# Nanobody design against ribosomal protein L7AE

The target is LSU ribosomal protein L7AE from Bacillales incertae sedis: MAYDELRRASRRIVGAKAVRRALEAGGVRLVVVARDAEEHVIAPIVALARRTGVPIELVDSMVELGRASGIDVGASVVALPREEE

Starting nanobody (each chain is numbered sequentially): QVQLVESGGGLVQAGGSLRLSCAASGFTSDEFQKLWYRQAPGKEREWVAAINGAGDQTRYADSVKGRFTISRDNAKNTVYLQMNSLKPEDTAVYYCNVLDTRNIRRMRHYWGQGTQVTVSA

Here is the predicted structure of the unmutated complex.
């Protein structure tokens, strides 16, 4: 589920600050969180996604999330924007 | 621990309606996301709808917006999916899902066994 969504998406929002801003703006359809990310990094994002009803998907590691998102580094959290355009 | 049982699936003609129910046993709270997914034959499971624990925020996949409505009845520990204006492409096994977010280190999805929805042309 999460990996295929990440691979097919035309745009990705990478990183905790960017994802938090996007969630606050209401333009996110999916949040993917790495299980080995630091709790303090992902907790505000999980709380916000839970509150706003944005689905959360989990992947095992930041390495896998980075790879699935097409970047050379690990990622703690990635969001997919709504498919408006 | 948490067990989910879907019901309400069946065969319906295009343009028809069905209401799916998901009865949860065990503990759920406002810290659980409540979701519907579906999986058509030969396709990957895809997200359909979500409702937050408080019940005041709902979200839908673009393919079902305006046709499907997620709701819940906390007194009955039940989540619903009202499906209107059904199309053959809505044919799938529909799964109820909850995400337990109470412990960030131990977050997990719980899945029902699914209920078949078949929409004939």
């Amino acid at each position: 589920m999460a990996y295929d969504e990440l691979r097919r998406a035309s745009r990705r929002i990478v990183g905790a600050k960017a994802v938090r801003r996007a969630l606050e703006a209401g333009g996110v359809r999916l949040v993917v969180v790495a299980r080995d990310a630091e709790e303090h990094v992902i907790a505000p994002i999980v709380a916000l996604a839970r509150r706003t009803g944005v689905p959360i998907e989990l992947v095992d590691s930041m390495v896998e999330l980075g790879r699935a998102s097409g970047i050379d580094v690990g990622a703690s959290v990635v969001a997919l924007p709504r498919e408006e355009e | 621990q948490v067990q989910l049982v879907e019901s309400g699936g069946g065969l319906v003609q295009a343009g028809g309606s069905l209401r799916l129910s998901c009865a949860a046993s065990g503990f759920t709270s406002d810290e659980f996301q409540k979701l519907w997914y579906r999986q058509a034959p030969g396709k990957e499971r895809e997200w359909v709808a979500a409702i937050n624990g408080a019940g005041d925020q709902t979200r839908y996949a673009d393919s079902v917006k305006g046709r499907f409505t997620i709701s819940r009845d906390n007194a009955k520990n039940t989540v619903y999916l009202q499906m209107n204006s059904l199309k053959p492409e809505d044919t799938a096994v529909y799964y109820c899902n909850v995400l337990d977010t109470r412990n960030i280190r131990r977050m997990r999805h719980y899945w029902g066994q699914g209920t078949q929805v078949t929409v004939s042309a």

All structures and binding outcomes here are computational predictions, with no experimental measurement behind them.

1. Under E31D+Q33Y+R59Y+L99V, interaction with the target is predicted to be strongly disfavoured. In the starting nanobody, Gln33 hydrogen-bonds to the backbone of target Val54 and Ile56, and binder Arg59 to that of target Thr52. Bulky tyrosines may be unable to reproduce these bonds, but the mutant has no reliable pose to inspect. The starting sequence remains the working design.

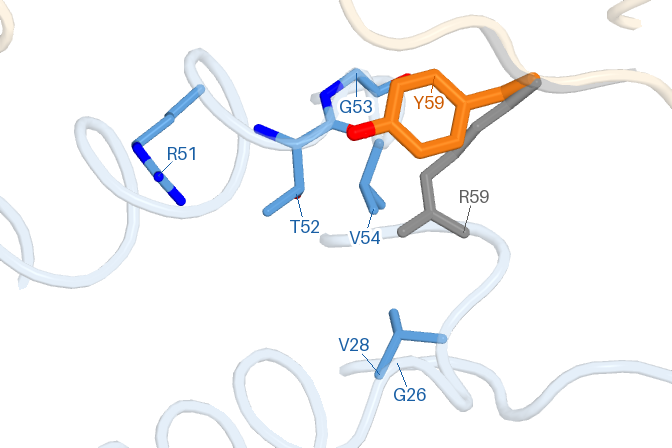
R59Y is overlaid on the earlier pose near target Thr52, Gly53 and Val54, with the old side chain gray, the new one orange and target residues blue. The close-ups each come from a single predicted structure, whose polar contacts are dashed; the text counts only contacts that most of the models share.

2. The binder receives D30E+T101V+I104V+R105L, and predicted binding declines sharply. Binder Thr101 hydrogen-bonds to target Arg50, and binder Arg105 to the backbone of target Arg35 and Ala37. Valine and leucine side chains cannot form such bonds, which may be why the mutant cannot be placed with confidence.

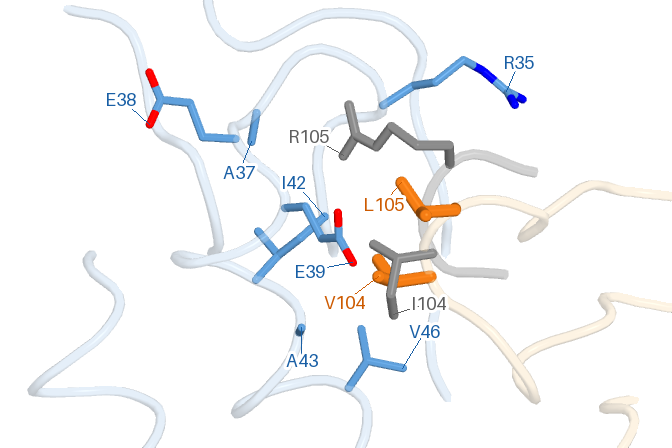
I104V+R105L is shown with target Arg35, Ala37, Glu39 and Ile42.

3. Q57A+R59N+I104V+R105N is predicted to stabilize the complex, and all four replacements are carried forward. Binder Asn59 trades the arginine's contacts for a hydrogen bond to target Arg82, which also gains a backbone bond from binder Tyr60 and a salt bridge with binder Asp62. Removing a positive charge may let Arg82 approach. Binder Val104 keeps the packing against target Glu39, Ile42, Ala43 and Val46, while binder Asn105 bonds to Glu39 and binder Ala57 still touches target Thr52.

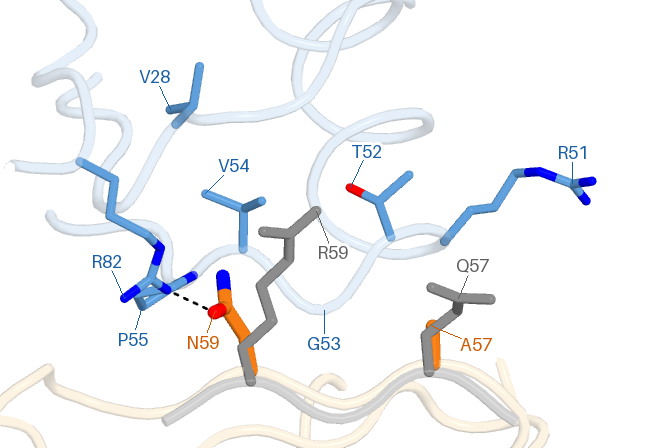
R59N+Q57A is shown with target Thr52, Gly53 and Arg82.

4. Prediction places N59E+T101I+N105H far below the working design, without a dependable pose. The three outgoing residues hydrogen-bond to target Arg82, Arg50 and Glu39, respectively. Glutamate might seem a natural partner for Arg82, but any benefit could be masked by other changes, such as losing the hydroxyl of binder Thr101.

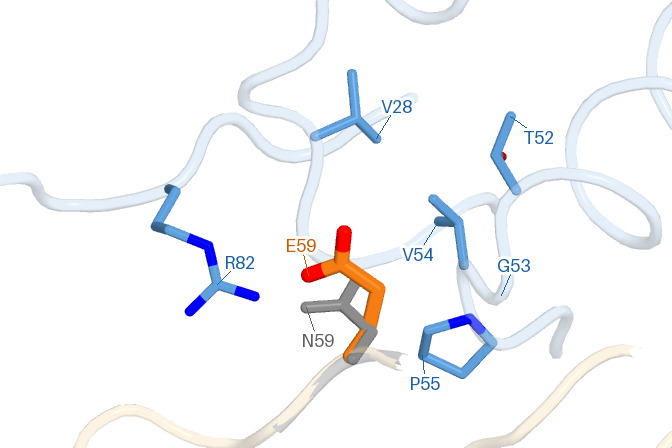
N59E is overlaid on the earlier pose near target Gly53 and Arg82.

5. The T101V+V104I+N105Y+H109Y mutant, set against the working design, is a much weaker predicted binder. Its placement is uncertain. Valine matches the shape of binder Thr101 but cannot keep its bond to target Arg50, and replacing binder His109 may break a bond to the backbone of target Ile56.

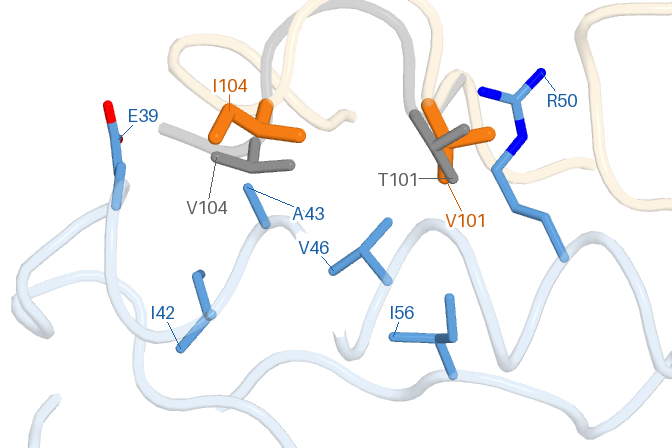
V104I+T101V is shown with target Ile42, Val46 and Arg50.

6. Under D30N+D56N+V104A+N105S, binding is expected to be disfavoured. Binder Ala104 still touches target Ile42, Ala43 and Val46 but no longer reaches Glu39, and binder Ser105 meets that glutamate without a hydrogen bond. Binder Asn52 also loses its packing against target Arg51. These losses may outweigh a new backbone bond from binder Thr101 to target Arg50.

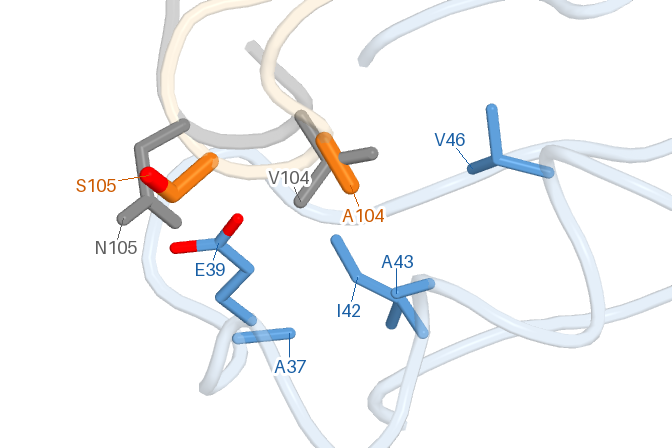
V104A+N105S is shown with target Glu39, Ile42, Ala43 and Val46.

7. With E31R+L35F+L99W in the binder, computed binding falls steeply. Binder Leu35 and Leu99 rest against target Pro55 and Ile56, where aromatic rings may crowd the interface. Binder Glu31 lies against target Arg50, so an arginine there could be repelled. No trustworthy pose is available to check either idea.

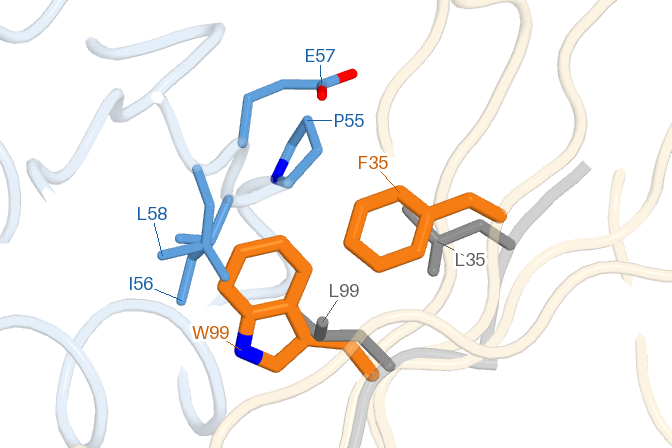
L99W+L35F is shown with target Pro55, Ile56 and Leu58.

8. Q33V+T58F+V104F greatly destabilizes the modelled complex, leaving its geometry unresolved. Valine lacks the amide through which binder Gln33 holds the target backbone. Phenylalanine may also be too large for the helical patch around target Ile42 and Ala43 that accommodates binder Val104.

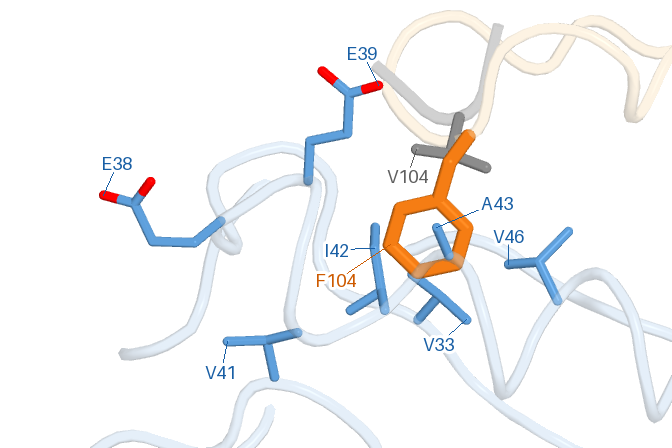
V104F is overlaid on the earlier pose near target Glu39, Ile42, Ala43 and Val46.

9. The calculation ranks E31D+N52F+L99I far below the working design and yields no convincing pose. Binder Asn52 lies against target Arg51 and hydrogen-bonds to its backbone, a bond phenylalanine cannot supply. Isoleucine also branches closer to the main chain than binder Leu99, which may alter the fit against target Ile56.

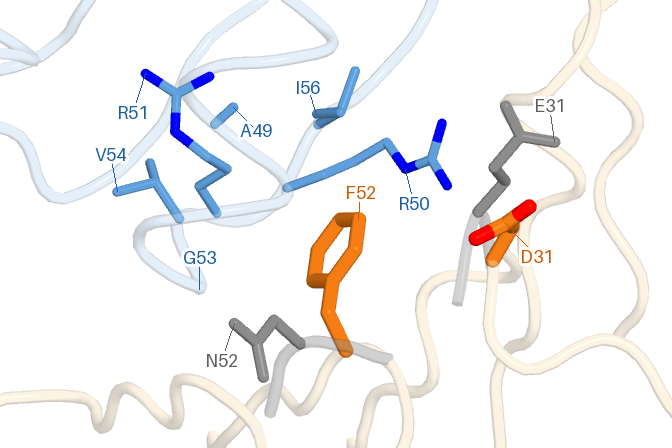
N52F+E31D is shown with target Arg50, Arg51 and Gly53.

10. The E31D+A50L+N105S mutant is a stronger predicted binder than the working design, and takes its place. Binder Ala50 only grazes target Gly53, whereas leucine packs against both Gly53 and Pro55. Covering this loop plausibly offsets several losses: binder Asp31 leaves target Arg50, binder Ser105 lacks the bond to target Glu39, and binder Gln33 releases the backbone of target Ile56. The leucine is not tested alone, so its contribution is an inference.

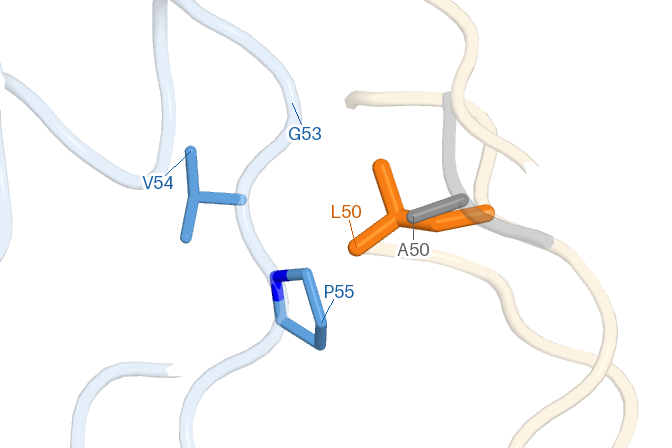
A50L is shown with target Gly53, Val54 and Pro55.

11. Under L35F+V104T+H109Y, the interaction is predicted to be heavily disfavoured. Binder Phe35 packs against target Pro55, and binder Thr104 bonds to target Glu39 but leaves Ile42. At binder position 109, the backbone partner switches from target Ile56 to Leu58, while binder Trp111 loses target Met1. Lost nonpolar packing may matter, but with contacts also gained, the size of the drop is unexplained.

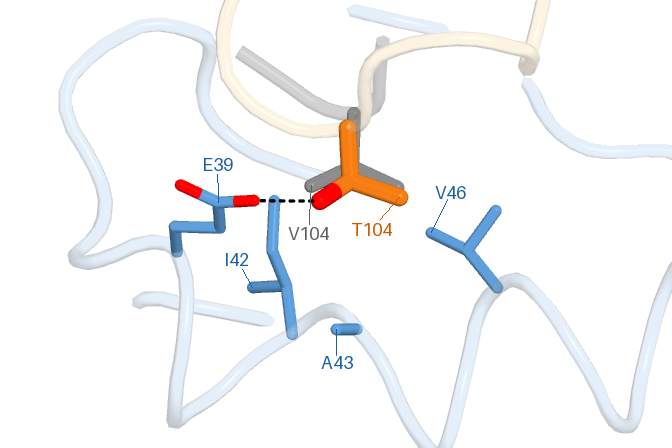
V104T is shown with target Glu39, Ile42, Ala43 and Val46.

12. The binder takes Q33S+L50N+L99M, and the predicted outcome is a large decline. No reliable pose emerges. Asparagine puts a polar group where binder Leu50 covers target Gly53 and Pro55, and serine may be too short to reach target Arg50 as binder Gln33 does.

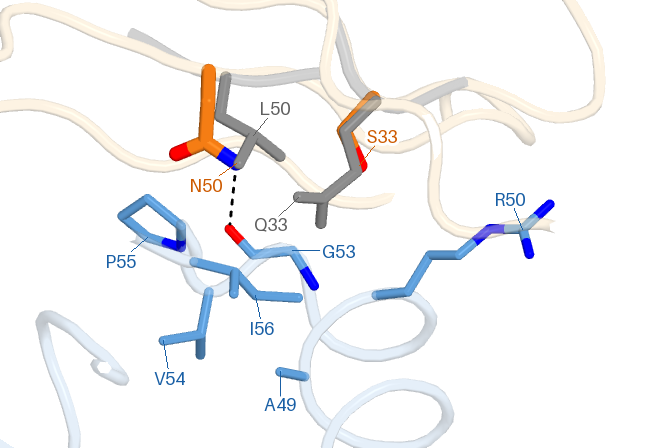
Q33S+L50N is shown with target Arg50, Gly53 and Pro55.

13. L50K+D56N+A57P+R108F is expected to destabilize the complex severely, and the binding arrangement is uncertain. Lysine brings a charge to the nonpolar contact between binder Leu50 and target Pro55, where shedding water would probably be costly. Proline could also distort the binder's CDR2 loop beside target Thr52.

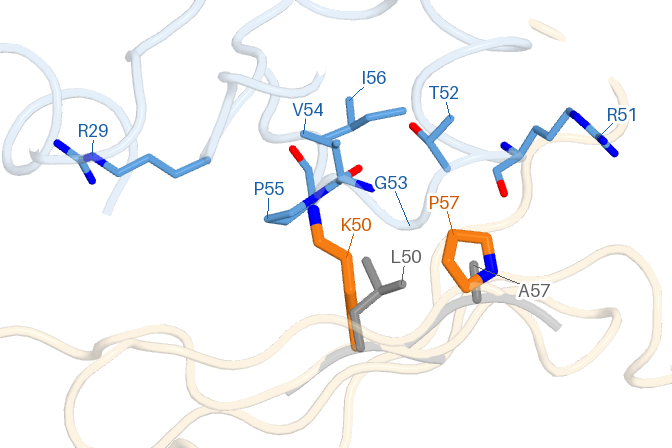
L50K+A57P is overlaid on the earlier pose near target Thr52, Gly53 and Pro55.

14. Modelling puts N59W+L99V+M107I far below the working design, with no credible pose. Binder Asn59 by now hydrogen-bonds to the backbone of target Gly53, and tryptophan may not fit there. The other replacements shorten the side chains resting on target Ile56, Val46 and Leu58, possibly loosening that packing.

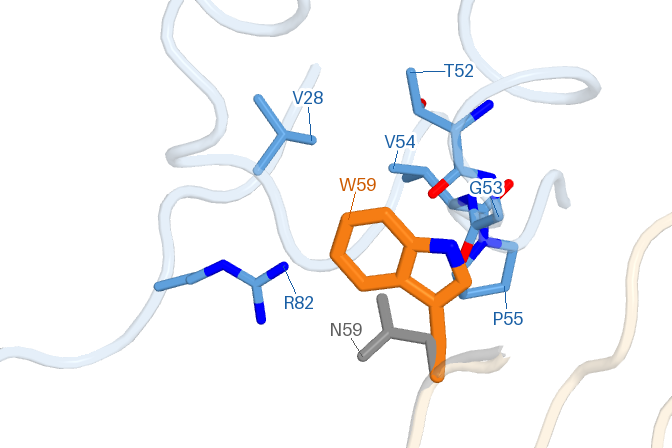
N59W is overlaid on the earlier pose near target Gly53, Pro55 and Arg82.

15. The L50A+A57Y+V104I mutant is predicted to bind much more weakly than the working design. Binder Tyr57 and Ile104 touch the same target residues as their predecessors, whereas binder Ala50 loses target Pro55. Binder Asn59 also loses its bond to target Gly53, although some packing is gained nearby. This supports a role for binder Leu50 without isolating it.

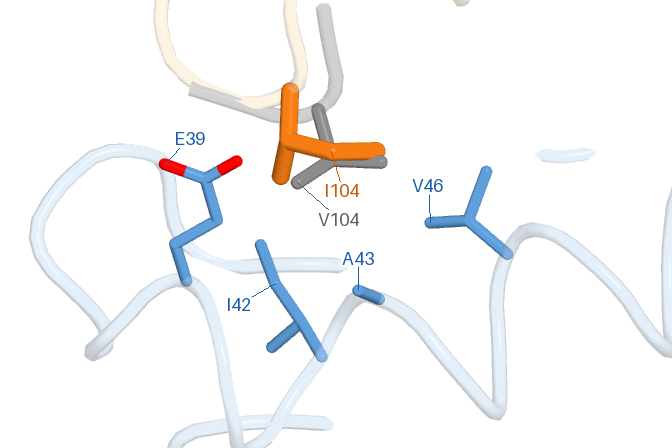
V104I is shown with target Glu39, Ile42, Ala43 and Val46.

16. Under L35I+N52V+N59D+M107I, computed binding is strongly disfavoured. Replacing the two asparagines removes bonds to the backbone of target Arg51 and Gly53, and binder Ile107 keeps target Leu58 but loses Val46. The pose shifts, and the binder's framework gives up contacts with target Met1, Asp4 and Pro55, suggesting that local changes can unseat distant parts of the interface.

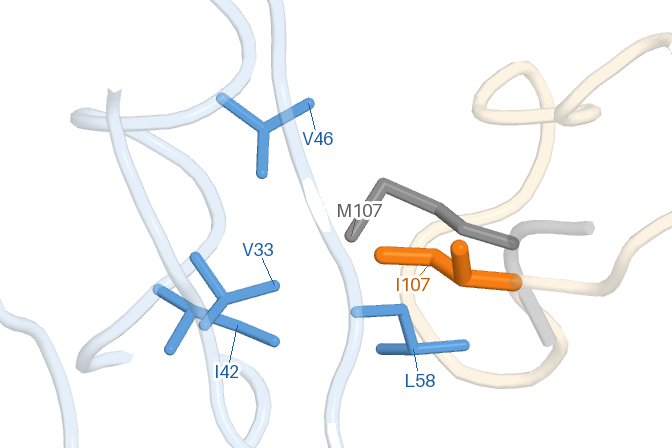
M107I is shown with target Val33, Val46 and Leu58.

17. The binder receives N52E+G53A+D56Y, and predicted binding improves, so all three replacements join the working design. Binder Glu52 exchanges the bond to the backbone of target Arg51 for packing and a salt bridge with target Arg50. The backbones of binder Asp30 and Asp31 also bond to that arginine, and binder Gln33 regains its bond to target Ile56. Binder Ala53 and Tyr56 make no lasting contact, so charge pairing is the likeliest explanation, though they could influence loop shape.

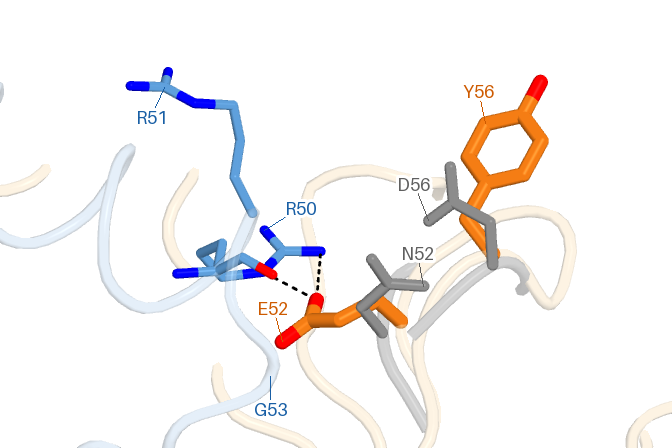
N52E+D56Y is shown with target Arg50, Arg51 and Gly53.

18. L50A+N59R+T101D is predicted to destabilize the complex greatly, and gives no dependable pose. Alanine probably cannot cover target Gly53, Val54 and Pro55 as binder Leu50 does, and arginine may disrupt the bond from binder Asn59 to that loop. Binder Asp101 might pair with target Arg50, but it would also put a charge beside the target's nonpolar Val46.

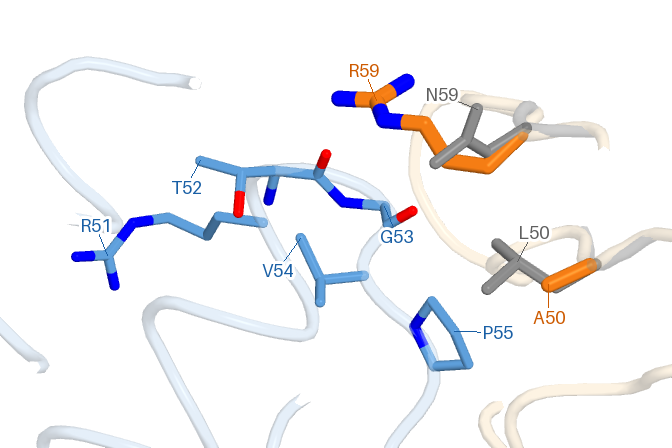
N59R+L50A is overlaid on the earlier pose near target Gly53, Val54 and Pro55.

The best design overall is mutant 17, which has a confidently modelled interface and is predicted to bind far better than the start. It carries E31D+A50L+N52E+G53A+D56Y+Q57A+R59N+I104V+R105S.

Final sequence: QVQLVESGGGLVQAGGSLRLSCAASGFTSDDFQKLWYRQAPGKEREWVALIEAAGYATNYADSVKGRFTISRDNAKNTVYLQMNSLKPEDTAVYYCNVLDTRNVSRMRHYWGQGTQVTVSA

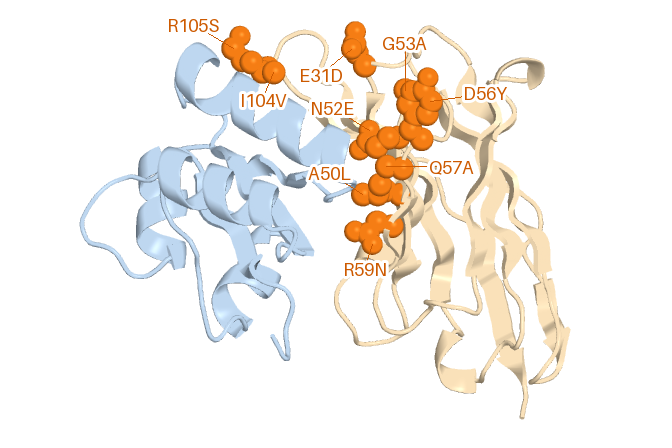
The final complex shows the target in pale blue and the binder in pale orange, with side chains that differ from the start as orange spheres.

The predictions favour a binder that combines nonpolar packing with hydrogen bonds to the target backbone from Gly53 to Leu58. Binder Leu35, Trp47, Leu50 and Leu99 supply the packing, while its polar Gln33, Asn59 and His109 supply the bonds. Around target Arg50, they favour an acidic side chain at binder position 52 and a small hydroxyl-bearing one at 101. The helical surface from target Glu39 to Val46 suits the binder's compact Val104, with its longer Met107 bridging target Val33, Val46 and Leu58. Binder framework residues Tyr37, Arg45 and Trp111 hold target Met1.

The predictions disfavour mutants that shrink binder Leu50 or make it polar, remove the bonding groups of binder Gln33 or Thr101, put aromatic rings at binder positions 35, 59 or 99, or move binder Val104 toward larger, smaller or polar side chains. Because every mutant combines several replacements, each of these preferences is inferred from combinations and not established for a single residue.